# Mutating a minibinder against chemotaxis protein CheW

The target is chemotaxis protein CheW from Solimonas: MSALARKTDGEFARWVCFGLGSQEYGLPILQVHEVLRPLPIEPVPGAPDIVPGVVNLRGQVVTVIDLRRYLVLPVTPIGTETRIVVVEHDGETFGLLVDRIGEVSKIALNAIKPVPTLHRQGNRYGFAGVVGRGAVLLTLLDVDALFAAMPR

The starting binder is: GKEQKEKLGLKLFNLFQELYKALKKWVKAVFEDDDEKIEKVSEEIDEIFEEIVDVYMKLVGKKSSKARKAFKLLLQILIINVFQVLAKEYKKNQ

Predicted structure:
């Protein structure tokens, strides 16, 4: 048996895990700039429903994306565990609104299972894969694919 | 007209039932770490998925590639959202 039969053998990545409702998701740690408690969100007239508005992050205007709305999940009021995950796409900074932040997980690349339908059509819809973790399936996202799939 | 829309609606309902059953098999295969079964069921899901898209587009009378892509995106998001529900159901029954 080769060394590559071990799922942790040199080919792994770390994922920042987070919750949306009862579901668990992950983003590559290298795509996460920081995690914030909610700042005041200023609505933007005409913005899509998935954009509740913008925040002022140290003088920078940062557009907020509500991942719950994007992923068609239940939307609850901002609470004590709500976080904004700051990411970058095409040189622009965005905040991803999530229900809670979890731990960083080390995941072997070969343990990630391809999502059905993405196998033939490429990763155009924001999903990098799925991995079993204890009693849950962790859904792995990719920031660039998410933004490529979003409506204008 | 009306009779054709009713037939397409019933077919769509049945295809979603088939999709649900296939997703359950897929989740089971993931927890069993059975890559051969994961691939086989993924192909089954791909076929059901494309048929759902075809039937839906006929039902709503839309032919643009933009509308088709938008529906595909929505359907893929819904599939992902169901995975954790099915995972919980699988583990509860272990």
């Amino acid at each position: 048996m080769s060394a590559l039969a071990r799922k942790t053998d040199g080919e792994f990545a770390r994922w920042v895990c987070f919750g949306l409702g009862s579901q668990e998701y992950g983003l590559p740690i290298l795509q996460v700039h920081e995690v914030l408690r909610p700042l005041p969100i200023e609505p933007v007239p005409g913005a899509p429903d998935i954009v509740p508005g913008v925040v002022n992050l140290r003088g920078q205007v940062v557009t907020v994306i509500d991942l719950r709305r994007y992923l068609v999940l239940p939307v609850t009021p901002i609470g004590t565990e709500t976080r904004i995950v700051v990411v970058e796409h095409d040189g622009e900074t965005f905040g991803l609104l999530v229900d809670r932040i979890g731990e960083v997980s080390k995941i072997a690349l070969n343990a990630i299972k391809p999502v059905p339908t993405l196998h033939r059509q490429g990763n155009r819809y924001g999903f990098a894969g799925v991995v079993g973790r204890g009693a849950v399936l962790l859904t792995l996202l990719d920031v660039d694919a998410l933004f490529a799939a979003m409506p204008r | 007209g009306k009779e054709q829309k009713e037939k397409l609606g019933l077919k769509l309902f049945n295809l979603f039932q088939e999709l649900y059953k296939a997703l359950k098999k897929w989740v089971k295969a993931v927890f069993e770490d059975d890559d051969e079964k994961i691939e086989k069921v993924s192909e089954e899901i791909d076929e059901i998925f494309e048929e759902i898209v075809d039937v839906y587009m006929k039902l709503v009378g839309k032919k643009s590639s933009k509308a088709r892509k938008a529906f595909k995106l929505l359907l893929q998001i819904l599939i992902i959202n169901v995975f954790q529900v099915l995972a919980k159901e699988y583990k509860k029954n272990q």

Every structure and outcome here is a computed prediction, untested by experiment.

## Round 1: Gln84→His

Q: I'm curious: is Gln84→His predicted to leave the target bound more firmly than the starting binder does?

A: Yes, more firmly. In the binder's third helix, Gln84 lies against the target's strand residues Gln23 and Leu137 and hydrogen-bonds to the Leu137 backbone. Histidine keeps Gln23, lets go of Leu137 and bonds to the target's Thr139. A compact polar ring seems to suit these polar neighbours, even though the binder's Asp46 loses its salt bridge to the target's Arg120. This design becomes the template, the best so far, on which further mutations are made.

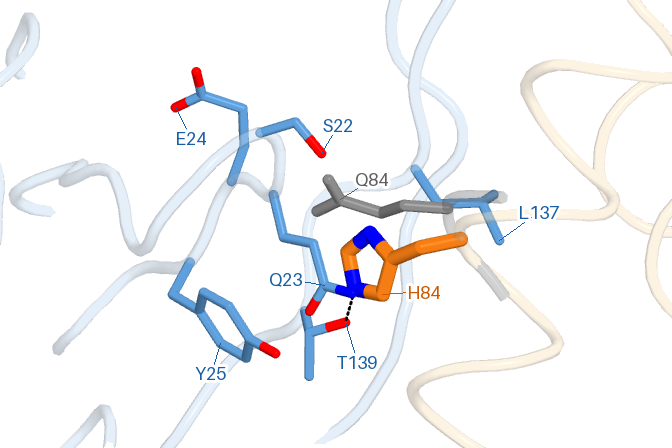
Gln84→His, with the old side chain in gray, the new one in orange and target residues, including Gln23, Leu137 and Thr139, in blue. These views use one predicted model apiece and draw its polar contacts as dashes; some don't hold up in repeat predictions, and the text doesn't count them.

## Round 2: Ile80→Val

Q: Is the modelled effect of Ile80→Val on affinity positive, negative or null?

A: Essentially null. Ile80, a turn away in the same helix, rests on the target's Val115 and Phe127. Valine, shorter by one carbon, reaches only Phe127. Keeping a nonpolar group against that ring may be enough. The template retains isoleucine.

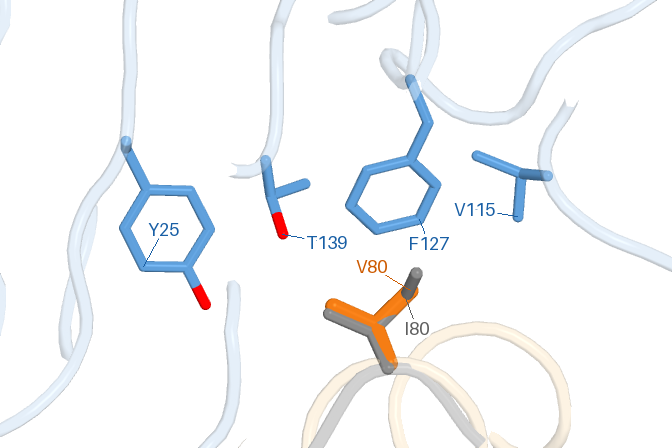
Ile80→Val beside the target's Val115 and Phe127.

## Round 3: Ile77→Met

Q: Could you let me know whether Ile77→Met is predicted to hurt the interaction?

A: Yes, it likely does. Ile77, in the third helix, sits against the target's Leu71. Methionine keeps that contact and extends to the target's Tyr125 and Phe127, while the binder's Gln76 loses touch with Tyr125. The longer, more flexible chain may unsettle its neighbours, so extra reach brings no benefit. Isoleucine stays.

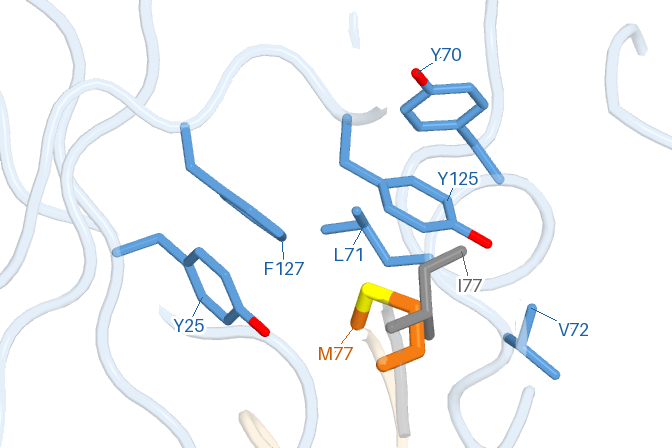
Ile77→Met near the target's Leu71, Tyr125 and Phe127.

## Round 4: Asp33→Met

Q: Tighter or looser predicted binding after Asp33→Met?

A: Looser. Asp33, in the loop between the binder's first and second helices, forms a salt bridge with the target's Lys113. Uncharged methionine finds no lasting partner on the target. Losing the charge pair probably explains the drop, and the template keeps aspartate.

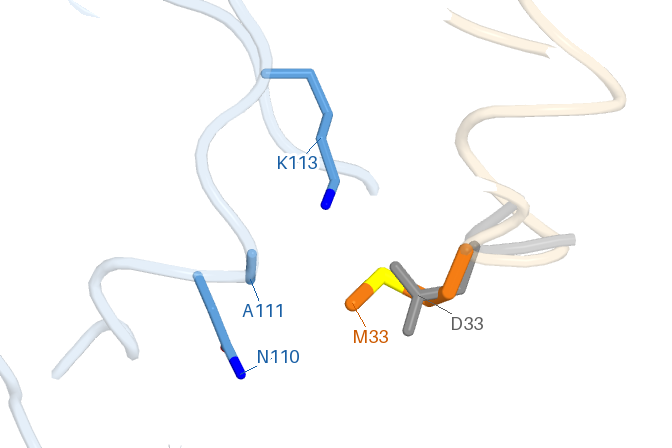
Asp33→Met beside the target's Lys113.

## Round 5: Ile38→Tyr

Q: Could you check whether Ile38→Tyr gives the target a stronger predicted partner than the template?

A: No, a much weaker one. Ile38, in the second helix, leans on the target's Lys113. Tyrosine does too, and also meets the target's Pro114 and hydrogen-bonds to its backbone. However, the binder's Trp26 and Val30 come away from Lys113, and Trp26 trades the target's Val130 for Val115. The bulky ring seems to displace the first helix's contacts, and the mutation is dropped.

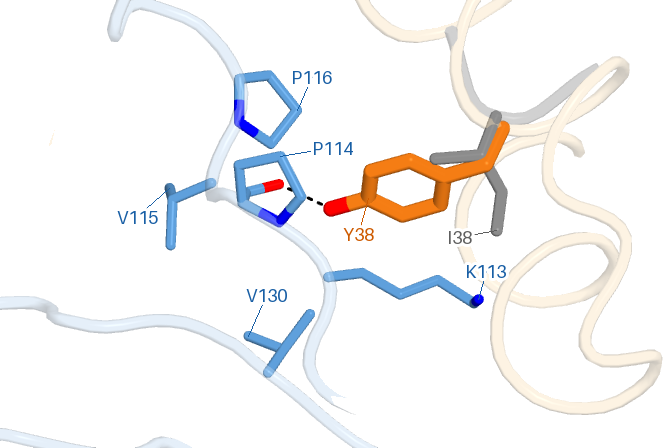
Ile38→Tyr near the target's Lys113, Pro114 and Val130.

## Round 6: Glu47→Gln

Q: I wonder, does Glu47→Gln hold the target more firmly than the template in the prediction?

A: No, about as firmly. Glu47, in the second helix, only grazes the target's Arg120, and glutamine makes no persistent contact. A charge so loosely engaged apparently contributes little. The template is unchanged.

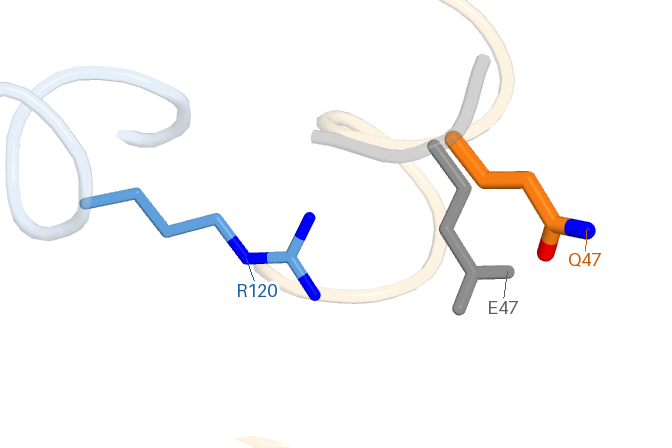
Glu47→Gln near the target's Arg120.

## Round 7: His84→Phe

Q: Does His84→Phe have a positive, negative or null effect on computed affinity?

A: Strongly negative. Phenylalanine lies against the target's Gln23, Tyr25 and Thr139, but cannot make histidine's hydrogen bond to Thr139. The binder's Gln76 also loses contact with the target's Phe127. Since glutamine and histidine both form a hydrogen bond here, the site seems to need a polar side chain. His84 remains.

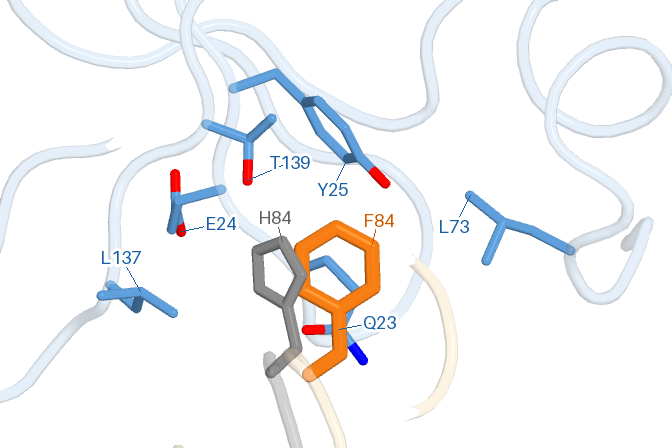
His84→Phe among the target's Gln23, Tyr25 and Thr139.

## Round 8: Ala87→Val

Q: If it isn't too much trouble, is Ala87→Val expected to harm the interaction?

A: Yes, considerably. Ala87, late in the third helix, rests on the target's Leu137, and valine touches the target's Val136 as well. The branched side chain may hold the helix too far from this strand, and valine also favors helices less than alanine does. The template keeps alanine.

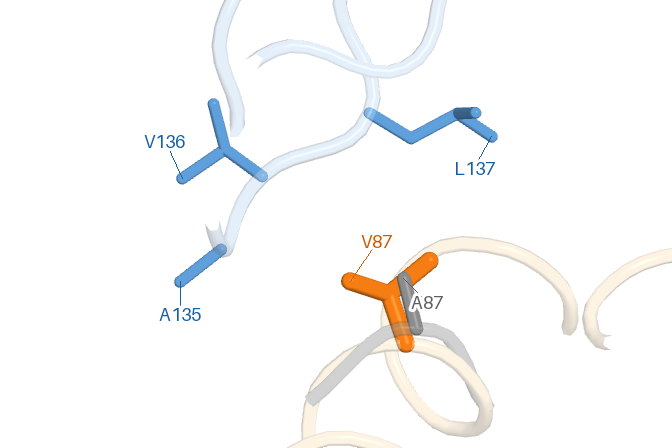
Ala87→Val against the target's Val136 and Leu137.

## Round 9: Ile80→Lys

Q: After Ile80→Lys, is modelled binding tighter or looser?

A: Looser. Lysine keeps isoleucine's contact with the target's Phe127, gives up Val115 and hydrogen-bonds to the target's Gln23 and Tyr25. Valine leaves Val115 without penalty, so the likelier cost is placing a charge in a largely nonpolar site. New salt bridges from the binder's Glu43 and Asp46 to the target's Arg120 do not make up for it. Isoleucine stays.

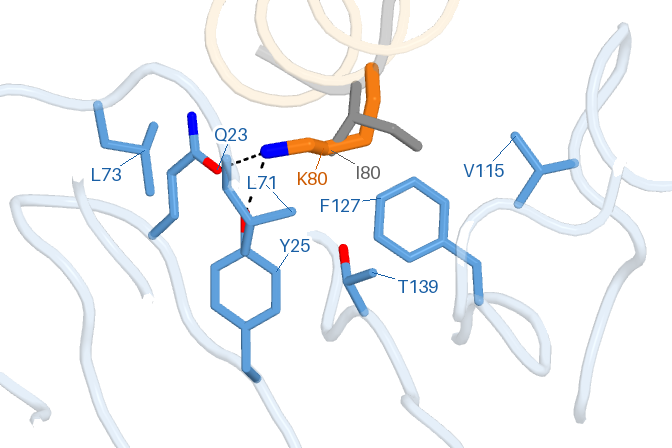
Ile80→Lys among the target's Gln23, Tyr25, Val115 and Phe127.

## Round 10: Phe49→Met

Q: If you have time, does Phe49→Met make a stronger predicted partner for the target?

A: Yes, a stronger one. Phe49, in the second helix, touches the target's Thr117, whereas methionine settles against Leu118 in the same loop. The binder's Lys72 also comes to rest on Leu118, and its Gln76 moves a hydrogen bond from Thr117 to the backbone of the target's Pro116. A pliable nonpolar chain may let this loop seat better than a rigid ring does. Met49 joins His84 in the template.

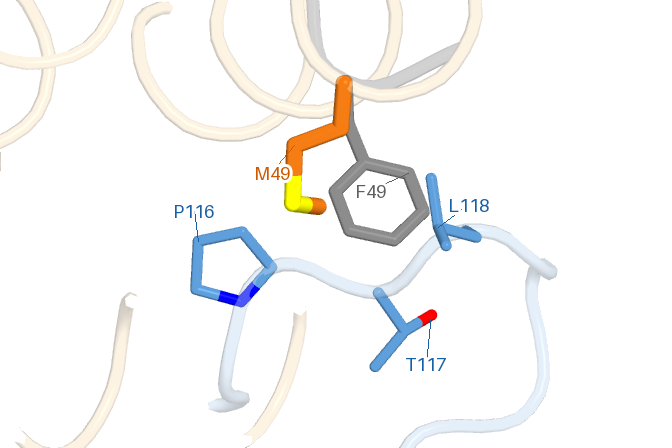
Phe49→Met beside the target's Pro116, Thr117 and Leu118.

## Round 11: Lys72→Glu

Q: I'd appreciate your insight: does Lys72→Glu leave the target more firmly bound in the model?

A: Yes, more firmly. Lys72, in the third helix, lies along the target's Leu118 and His119. Glutamate keeps Leu118, hydrogen-bonds to His119 and forms a salt bridge with the target's Arg124. Reversing the charge plausibly turns repulsion from that arginine into attraction. The binder's Asp33 and Asp35 lose salt bridges to the target's Lys7, but the balance is favorable and Glu72 enters the template.

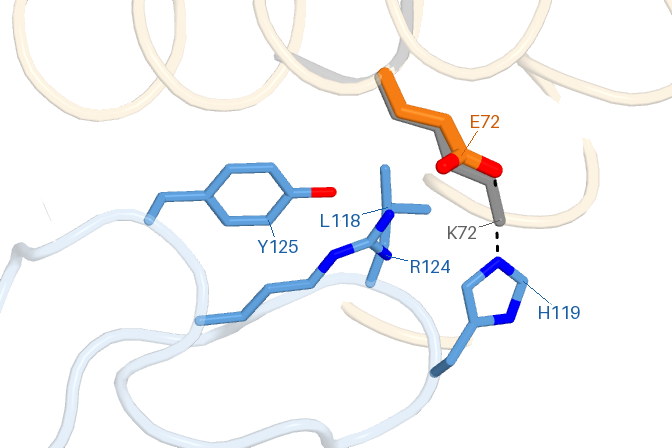
Lys72→Glu near the target's Leu118, His119 and Arg124.

## Round 12: Trp26→Tyr

Q: Positive, negative or null: what is the predicted effect of Trp26→Tyr on affinity?

A: About null. Trp26, in the first helix, covers the target's Pro116 and Val130. Tyrosine covers both and adds a hydrogen bond to the target's Pro114 backbone, while the binder's Ile80 and Ala87 slip off the target's Val115 and Leu137, respectively. Gains and losses may cancel. Either ring appears to serve, and tryptophan is retained.

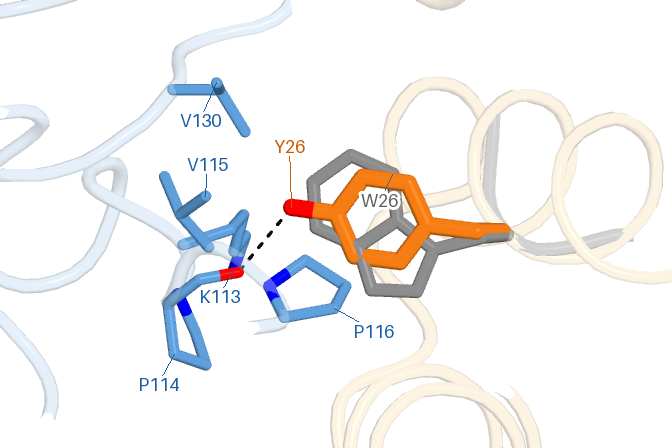
Trp26→Tyr against the target's Pro114, Pro116 and Val130.

## Round 13: Ile80→Met

Q: Could you tell me whether Ile80→Met is likely to hurt modelled binding?

A: No, it probably stays the same. In the current template, Ile80 touches the target's Val115, Phe127 and Thr139. Methionine keeps the nonpolar pair and leaves Thr139. Like valine, it is uncharged and free of a rigid ring, which may be what this site requires. The template is unchanged.

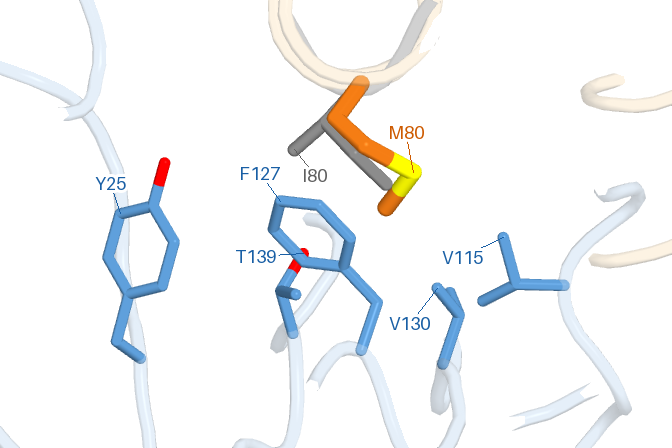
Ile80→Met among the target's Val115, Phe127 and Thr139.

## Round 14: Lys69→Arg

Q: Tighter or looser computed binding with Lys69→Arg?

A: Neither, really. Both side chains at this third-helix position merely brush the target's Arg124. Exchanging one positive residue for another at the fringe of the interface presumably alters little. Lysine stays.

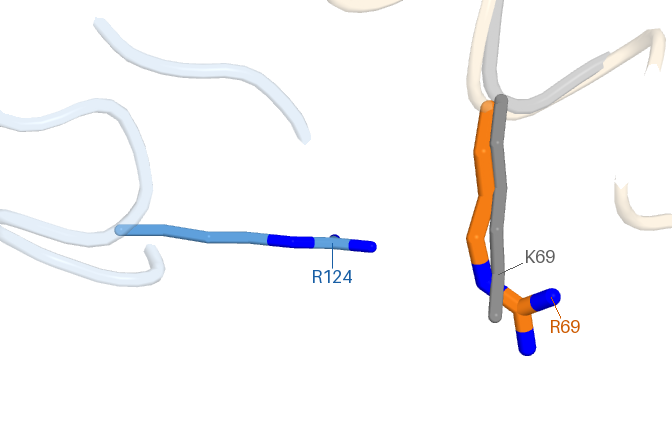
Lys69→Arg near the target's Arg124.

## Round 15: Ile80→Phe

Q: Would you check whether Ile80→Phe is expected to give the target a stronger partner?

A: No, a far weaker one. Phenylalanine touches the target's Val115 and Phe127 and loses Thr139, just as methionine does, so the contacts alone do not explain the result. Perhaps the broad, rigid ring cannot fit where a flexible chain can. The template keeps Ile80.

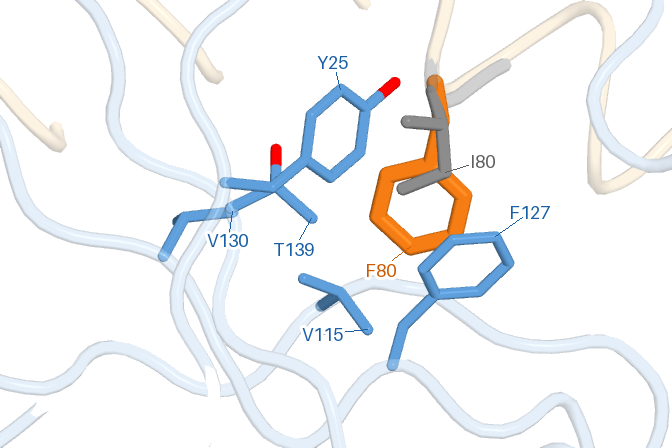
Ile80→Phe among the target's Val115, Phe127 and Thr139.

## Round 16: Ile77→Asn

Q: I'm curious whether Ile77→Asn is predicted to grip the target more firmly than the template.

A: No, much less firmly. Asparagine still touches the target's Leu71 and adds a hydrogen bond to its Tyr70 backbone. Meanwhile the binder's Glu72 loses its salt bridge to the target's Arg124, and the binder's Asn81 loses a hydrogen bond to the Leu71 backbone. With methionine also faring worse, this spot seems to favor both the shape and the nonpolar character of isoleucine, which stays.

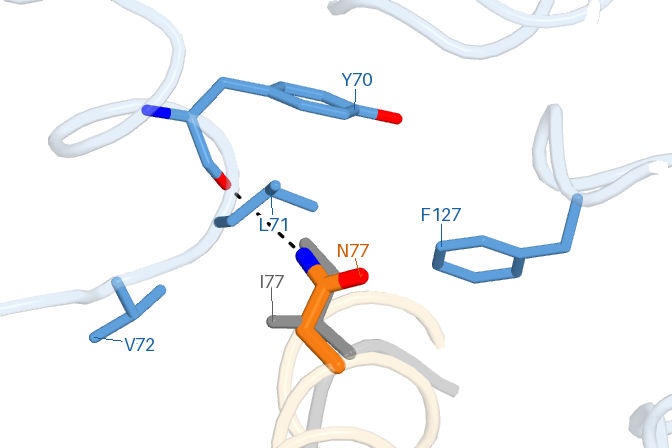
Ile77→Asn beside the target's Tyr70 and Leu71.

## Round 17: Glu50→Arg

Q: Is the computed effect of Glu50→Arg on affinity positive, negative or null?

A: Roughly null. Glu50, in the second helix, only skims the target's Leu118 and His119. Arginine lies more fully against both but forms no hydrogen bond or salt bridge, which may be why reversing this charge matters so little. The template keeps glutamate.

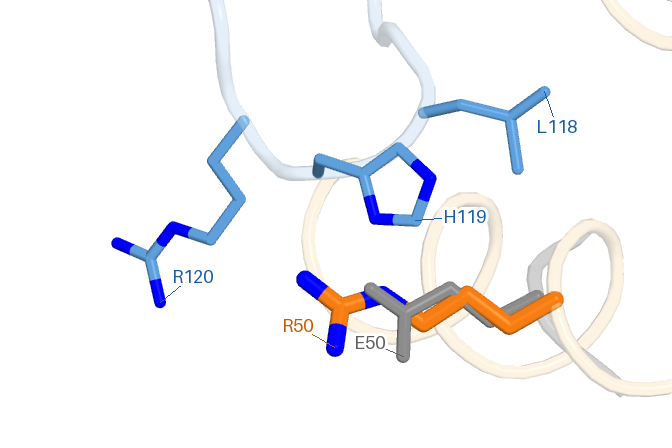
Glu50→Arg near the target's Leu118, His119 and Arg120.

## The resulting design

The best design carries Gln84→His, Phe49→Met and Lys72→Glu. It is predicted to bind far better than the starting binder, with a confidently modelled interface.

Its sequence is: GKEQKEKLGLKLFNLFQELYKALKKWVKAVFEDDDEKIEKVSEEIDEIMEEIVDVYMKLVGKKSSKARKAFELLLQILIINVFHVLAKEYKKNQ

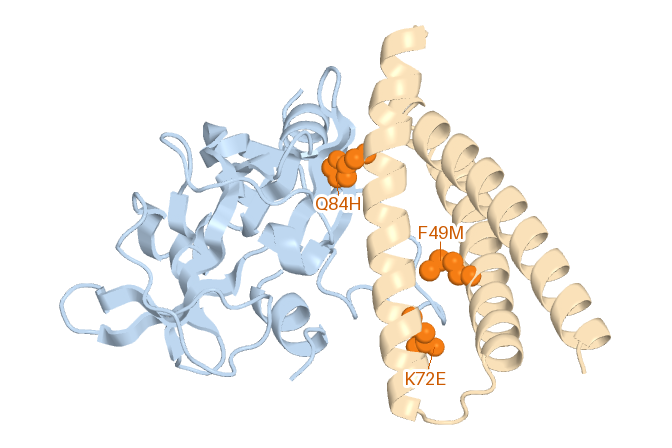
The whole final complex, with the target in pale blue, the binder in pale orange and the side chains that differ from the start as orange spheres.

## What CheW wants from a binder

The predictions favor nonpolar side chains of well-matched size at the heart of the interface. That means an aromatic ring at binder position 26 over the target's Pro116 and Val130, and methionine at 49 against its Leu118. Along the binder's third helix, they favor isoleucine at 77 against the target's Leu71, isoleucine, valine or methionine at 80 against its Phe127, and a small alanine at 87 against its Leu137.

Around this core, they favor polar residues with definite partners: the binder's Asp33 with the target's Lys113, Glu72 with the target's His119 and Arg124, and His84 with the target's Thr139. The substitutions tried at the binder's peripheral positions 47, 50 and 69 make little difference.

The changes to avoid, according to the predictions, are added bulk at binder positions 38 and 87, phenylalanine at 80 or 84, lysine at 80, methionine or asparagine at 77, and loss of the negative charge at 33. Several of these add contacts and still weaken modelled binding, so a new contact should be weighed against whatever it displaces.